The target is bL21, a protein of the large subunit of the bacterial ribosome. Its binding site is a face of beta strands and adjoining loops, with a hydrophobic patch bordered by charged side chains and exposed backbone.

Target sequence: MYAIVDVGGKQYKVEEEQIIYVEKVKSVEAGDEITLDKVLFLKTDENSKVGTPYVDGAKVVAEVVEHGKDRKVQIVKFEGRKNYRRKKGHRQPYTALKVKEIQG

Starting design, a helical minibinder of 79 residues: DPVFEEAARLLEEVKRNENISPEYARNAQHLMDFIVRRYERELKRAKSPRERAKVRRKARSNFVYLVEIYEALLEEASQ

Computed backbone of the complex, before any changes:
């Protein structure tokens, strides 16, 4: 059983007990329980449901684990190597969510 | 974009599949339209090459999930 949810304009595939990393959700704190109700697709063992764009009655219950920033700094400057590229480390604010239950 | 083209091809397969209800086919089309329209709007609002690249990366990621959705529908239809 899995769902594809829209969080902040990005889609995420989610399964129960999974931790997902979404763009920061500013209105919540670690330990909070939130409901993601923008479910685009729900796949169960028996069937699937396709939203228009959201599946009516479907929701994902998640617990906020933490907020953080993921800085990707790839320092690729090597001795004598010409493939050096500084992949610009962008501090990407994120919210880690533990998926507790997919309802639908 | 190769991911968008794949999603579009799969959508056409969904729409012509006899084992997929017309309602599911319409919903699949509406979902594509929703994602494409949002992408086009975001691209128009982007004010720099960096912003446009970010919008394109987000859209590609969203198209990957369209591919997955359409593949799941086709798999269910084939049992």
């Amino acid at each position: 059983m899995y769902a594809i949810v829209d969080v902040g304009g990005k889609q995420y595939k989610v399964e129960e007990e999974q931790i997902i990393y979404v763009e920061k959700v500013k209105s919540v704190e670690a330990g909070d329980e939130i409901t993601l109700d923008k479910v685009l697709f729900l796949k169960t063992d028996e069937n699937s449901k396709v939203g228009t764009p959201y599946v009516d009655g479907a929701k994902v219950v998640a617990e906020v684990v933490e907020h953080g920033k993921d800085r990707k700094v790839q320092i690729v400057k090597f001795e004598g190597r010409k493939n050096y590229r500084r992949k610009k480390g962008h501090r990407q604010p994120y919210t880690a969510l533990k998926v507790k239950e997919i309802q639908g | 974009d190769p991911v968008f083209e794949e999603a579009a091809r799969l959508l056409e397969e969904v729409k012509r599949n006899e084992n997929i209800s017309p309602e599911y086919a319409r919903n699949a089309q509406h979902l594509m339209d929703f994602i494409v329209r949002r992408y086009e709007r975001e691209l128009k609002r982007a004010k720099s090459p960096r912003e446009r690249a970010k919008v394109r990366r987000k859209a590609r990621s969203n198209f990957v999930y369209l591919v997955e959705i359409y593949e799941a529908l086709l798999e269910e239809a084939s049992q």

The binder's second helix lay against the target's Leu40 and Val50 to Tyr54, reaching Asp6 and Gly9. Its third helix ran from the target's Lys10 past Ile4 and Phe41 to Lys43. Nothing was tested at the bench: all structures and effects on binding are a model's predictions. Each variant was built on the best design so far and compared with it.

The first substitution was Tyr65Phe, where the tyrosine rested on the target's Ile4, Gln11, Tyr12 and Lys13. The prediction came out about level, and the starting design stayed. Phenylalanine kept all those contacts, suggesting that the hydroxyl contributed little.

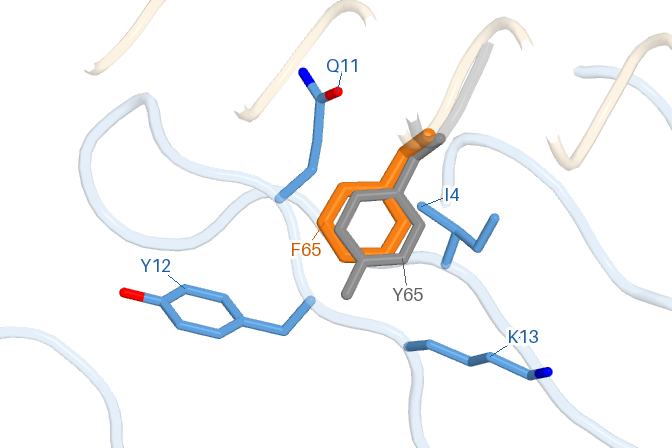
Tyr65Phe beside target Ile4, Gln11, Tyr12 and Lys13, with the old side chain gray, the new one orange and the target's residues blue. The close-ups each come from a single predicted structure, whose polar contacts are dashed; the discussion ignores those that don't recur across predictions.

Asn27Ala, Asn62Asp and Tyr65His were tried together. Asn27 hydrogen-bonded to the target's backbone at Val50, and Asn62 to its backbone at Gly9 and Gln11. This variant came out far behind in the prediction. Both replacements for asparagine lost those bonds, as expected without an amide donor, while His65 bonded to the target's Gln11 but left Tyr12 and Lys13. Any of these changes could have mattered.

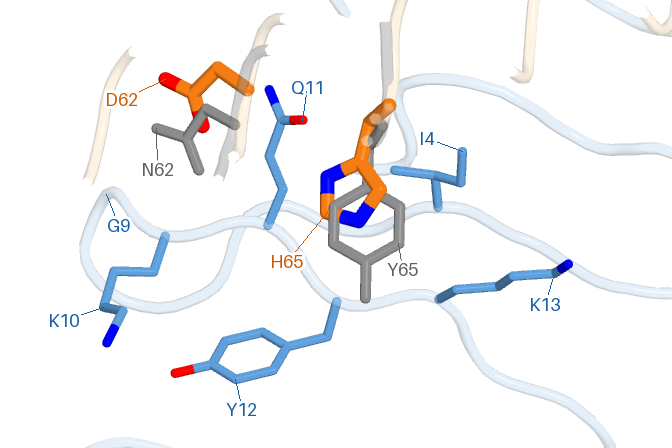
Tyr65His and Asn62Asp near target Ile4 and Gly9 through Lys13.

Tyr65Leu put an aliphatic side chain in place of the ring lying over the target's Ile4 and Gln11 to Lys13. It came out ahead in the prediction and became the best design so far. Leucine kept the target's Ile4, Gln11 and Tyr12 and gave up Lys13. Since it touched less, the gain may reflect an easier fit or leucine's preference for helices.

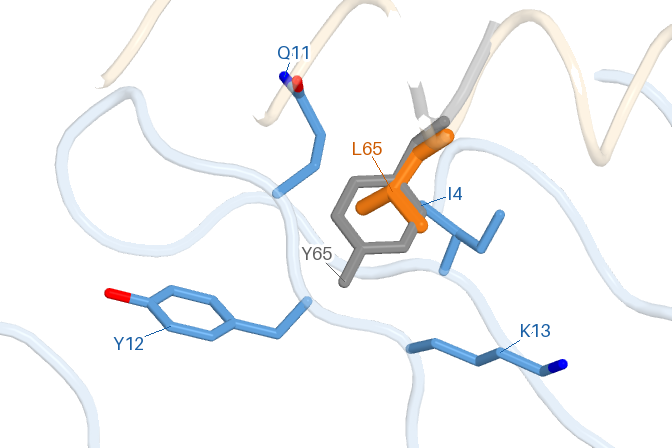
Tyr65Leu with target Ile4, Gln11, Tyr12 and Lys13.

With Leu65 carried forward, a variant combined Ile69Met, Leu73Phe and Glu76Gly. Ile69 touched the target's Ile4 and Phe41, Leu73 touched its Val50, and Glu76 formed a salt bridge with its Lys43 and a hydrogen bond with Ser48. The prediction put this far behind. The hydrophobic contacts survived, and Phe73 even reached the target's Phe41, but Gly76 made no lasting contact. Losing the charge pair and loosening the helix are plausible causes, though neither was isolated.

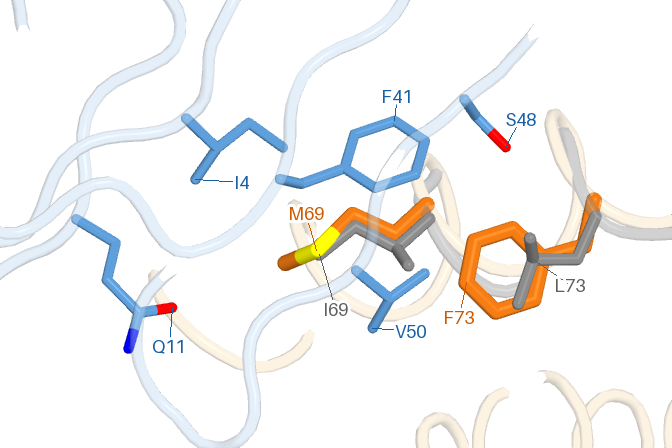
Ile69Met and Leu73Phe among target Ile4, Gln11, Phe41, Ser48 and Val50.

Arg38Tyr replaced an arginine that paired with the target's Asp6 and hydrogen-bonded to its Gly9 backbone. The variant fell far behind, with no reliable placement predicted on the target. Tyrosine has no positive charge to offer the aspartate, so an anchor had probably been removed.

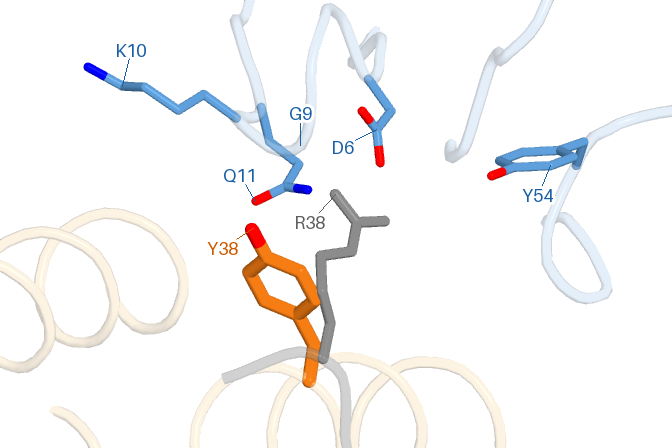
Arg38Tyr near target Asp6, Gly9, Lys10, Gln11 and Tyr54.

Asn62His altered the residue that bonded to the target's Gly9 backbone and to both the backbone and side chain of Gln11. It too came out far behind in the prediction. Histidine touched the target's Lys10 and kept a bond to the Gln11 side chain, but neither backbone bond. Across the interface, the binder's Tyr24 and Phe34 also lost some packing, so the ring may have been awkward to accommodate in these surroundings.

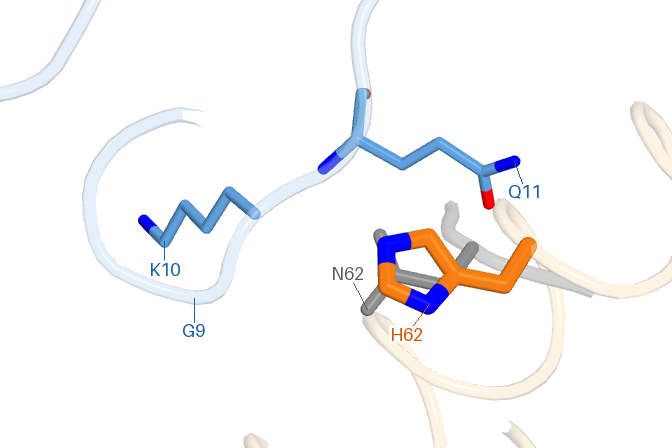
Asn62His beside target Gly9, Lys10 and Gln11.

Ser78Ala changed a residue near the binder's C terminus that had no persistent contact with the target. The prediction was essentially unmoved, and the serine stayed. Alanine likewise remained clear of the interface.

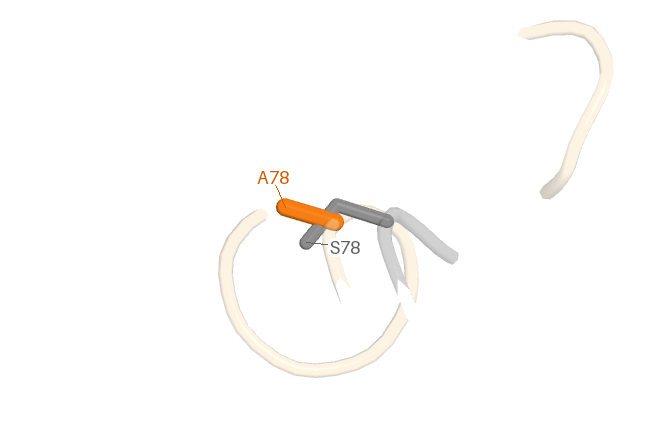
Ser78Ala, with no target residue close enough to draw.

Lys58Arg lengthened a side chain that lay against the target's Lys10. This variant finished about even and was not kept. Arginine added contact with the target's Gly9 and a salt bridge to its Glu23. A charge pair at the edge of a site may gain little because water competes for both partners.

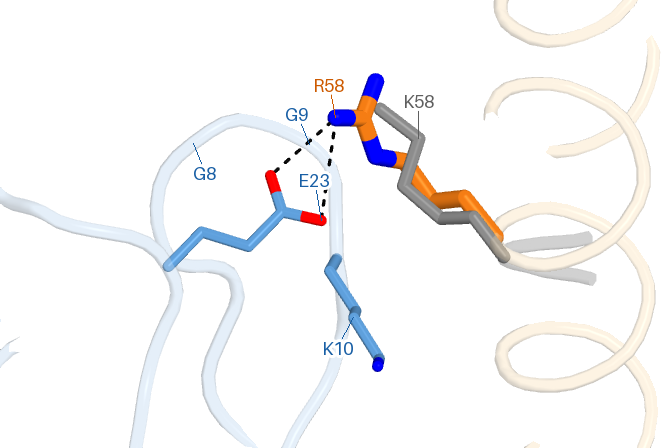
Lys58Arg with target Gly8, Gly9, Lys10 and Glu23.

Glu68Gln, Ala72Gln and Leu73Phe came next, at positions that respectively paired with the target's Lys13, touched its Phe41 and touched its Val50. The combination came out far behind, and its binding mode was uncertain. It removed a charge while enlarging two residues over the hydrophobic patch, so either lost attraction or crowding could have been responsible.

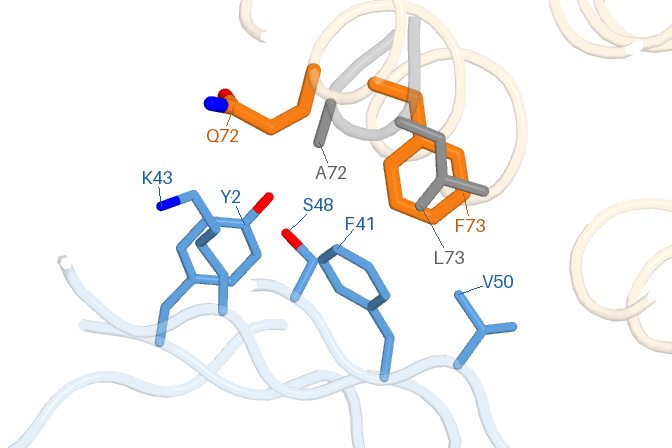
Leu73Phe and Ala72Gln near target Tyr2, Phe41, Lys43, Ser48 and Val50.

Arg50Glu reversed the charge of a binder residue that only grazed the target's His90. It came out neither ahead nor behind, and was set aside. Glutamate made no stable contact, consistent with a position too peripheral for charge to matter much.

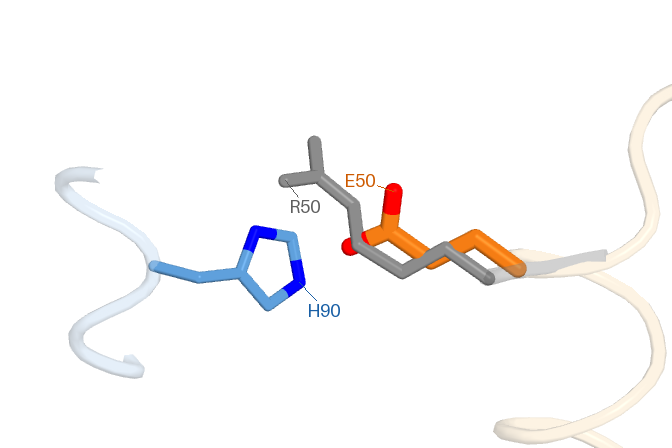
Arg50Glu near target His90.

Another variant joined Ile35Leu, Leu65Arg and Leu73His. Ile35 only brushed the target's Gln11, whereas Leu65 covered its Ile4, Gln11 and Tyr12, and Leu73 met its Val50. The prediction left it far behind, without a dependable bound arrangement. Putting polar groups against Ile4 and Val50 was probably costly, although the three substitutions cannot be separated.

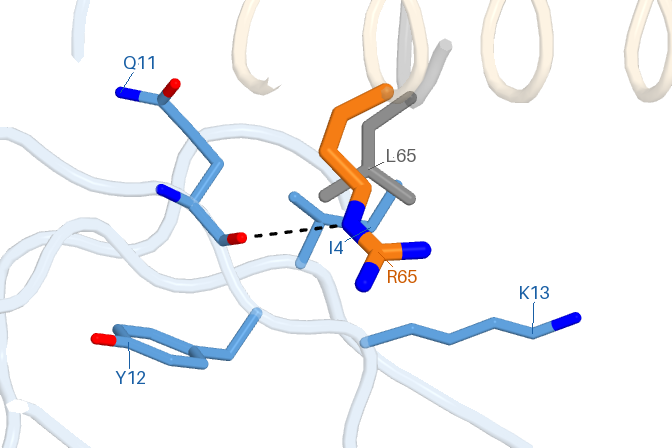
Leu65Arg facing target Ile4, Gln11, Tyr12 and Lys13.

Asn27Ser, His30Asn and Phe34Trp all fell in the second helix. Asn27 bonded to the target's Val50 backbone, His30 skimmed its Thr52, and Phe34 rested on its Pro53 and Tyr54. This variant came out behind in the prediction. Tryptophan additionally reached the target's Asp6 and Leu40, and Asn30 still skimmed Thr52, but Ser27 lost both the backbone bond and contact with Thr52. The broader packing may not have repaid what the shorter serine gave up.

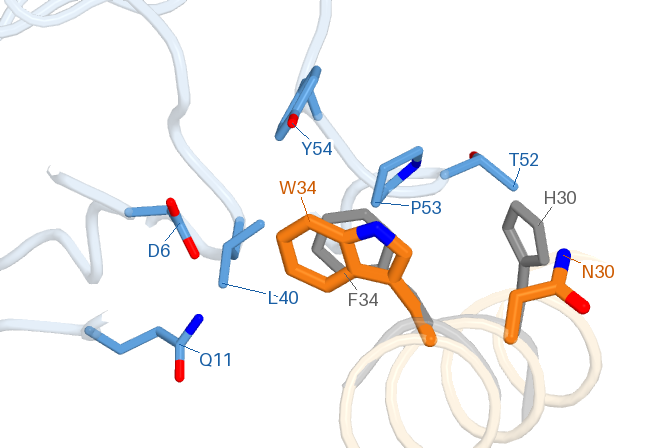
Phe34Trp and His30Asn with target Asp6, Gln11, Leu40, Thr52, Pro53 and Tyr54.

Tyr24Ala removed a ring that lay on the target's Val50 and hydrogen-bonded to its Ser48 backbone. The predicted result was about level, so tyrosine remained. Alanine had no lasting contact with the target, which suggests that the tyrosine's interactions were dispensable.

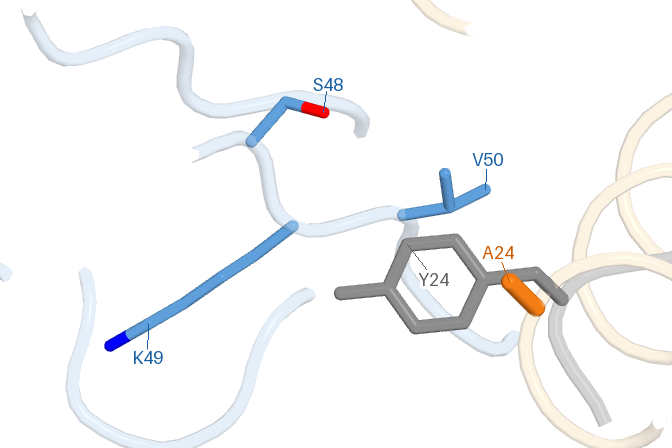
Tyr24Ala beside target Ser48, Lys49 and Val50.

Arg38His, Lys54Leu and Lys58Gly replaced three basic residues. Arg38 held the target's Asp6 and Gly9, Lys54 lay just within reach of its Glu23 and Gln92, and Lys58 touched its Lys10. Far behind in the prediction, the variant could not be placed with confidence. Histidine is short and mostly neutral, so losing the Asp6 salt bridge is a likely contributor, though the other substitutions may have added to the damage.

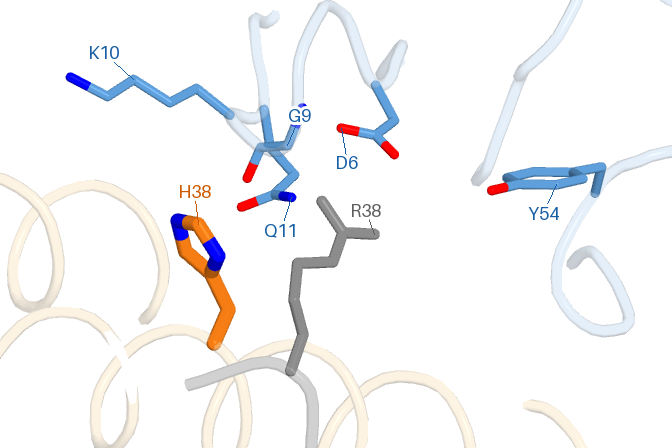
Arg38His near target Asp6, Gly9, Lys10, Gln11 and Tyr54.

Phe34Ile exchanged the ring on the target's Pro53 and Tyr54 for a branched side chain. It came out far behind, with no trustworthy model of the complex. Hydrophobicity alone seemed insufficient here: isoleucine lacks the reach and the flat face that let an aromatic ring lie against proline.

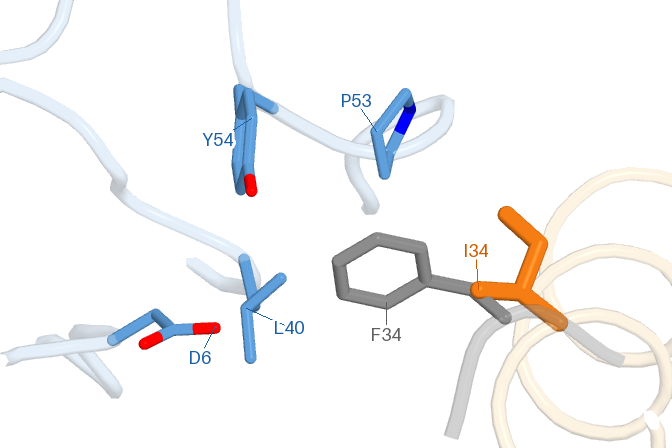
Phe34Ile with target Asp6, Leu40, Pro53 and Tyr54.

Phe34Ile was also combined with Leu65Ile and Glu76Gln, altering the residues on the target's Pro53, Ile4 and Lys43, respectively. Again the prediction was far behind and the placement doubtful. Phe34Ile had done as much alone, so little could be learned about its companions.

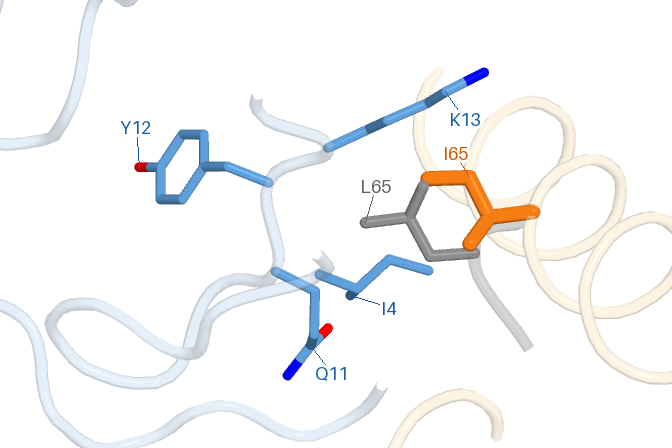
Leu65Ile beside target Ile4, Gln11, Tyr12 and Lys13.

Arg38Phe put a nonpolar ring where arginine engaged the target's Asp6 and Gly9. This variant landed far behind and gave no convincing predicted complex. Phenylalanine can supply neither the salt bridge nor the hydrogen bond, reinforcing the inference that this spot needs a long, positively charged donor.

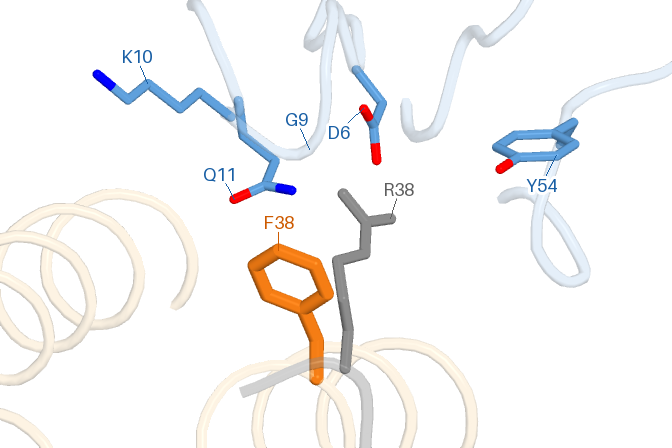
Arg38Phe near target Asp6, Gly9, Lys10, Gln11 and Tyr54.

Tyr24Leu, Ile35Asn and Asn62His were made together. Tyr24 contacted the target's Ser48 and Val50, Ile35 hardly reached its Gln11, and Asn62 bonded to its Gly9 and Gln11. The variant came out far ahead in the prediction and became the best design so far. Leu24 kept the contact with the target's Val50. Asn35 hydrogen-bonded to the target's Gln11 side chain, while His62 bonded to the Gln11 backbone and touched Lys10. The binder's Lys58 picked up the Gly9 backbone, and Phe34 traded the target's Tyr54 for Leu40.

Asn62His alone had come out far behind, so its effect evidently depended on the accompanying substitutions. Asn35 may have satisfied the Gln11 side chain and freed histidine to face the backbone, but no variant isolated Ile35Asn or Tyr24Leu.

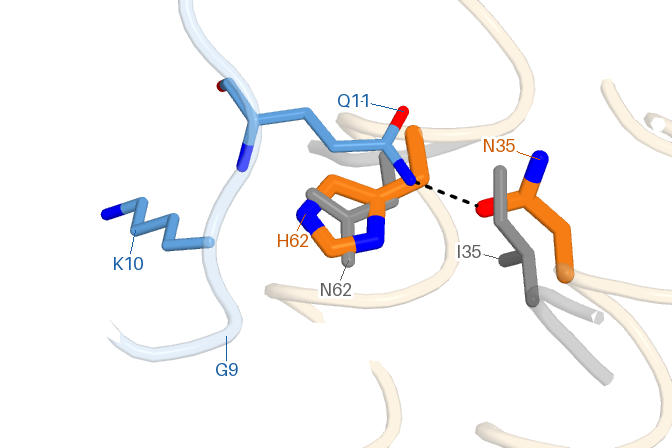
Asn62His and Ile35Asn beside target Gly9, Lys10 and Gln11.

That variant was the overall best, carrying Tyr24Leu, Ile35Asn, Asn62His and Tyr65Leu. It came out far ahead of the starting design, with a confidently predicted interface.

Final design: DPVFEEAARLLEEVKRNENISPELARNAQHLMDFNVRRYERELKRAKSPRERAKVRRKARSHFVLLVEIYEALLEEASQ

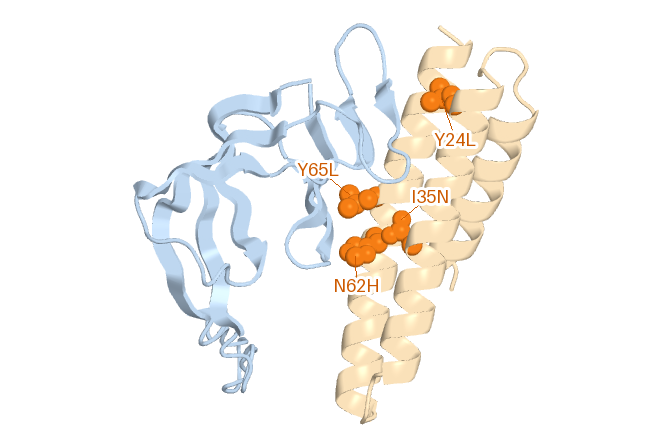
The whole final complex, with the target pale blue, the binder pale orange and the side chains that differ from the start as orange spheres.

For this target, the predictions favor a binder with arginine at 38 to meet the target's Asp6 and Gly9, an aromatic ring at 34 against its Pro53, and leucine at 65 over its Ile4. Around the target's Gln11, they favor Asn35 and His62, which succeeded together in the company of Leu24.

With less direct support, they favor keeping the binder's Leu31, Ile69 and Leu73 on the hydrophobic patch, Asn27 on the target's Val50 backbone, and Glu68 and Glu76 opposite its Lys13 and Lys43. Binder positions 24, 50, 58 and 78 tolerated the single substitutions tried. The changes to avoid are an uncharged ring at 38, isoleucine at 34, histidine at 62 on its own and, more tentatively, polar or bulkier residues over the hydrophobic patch.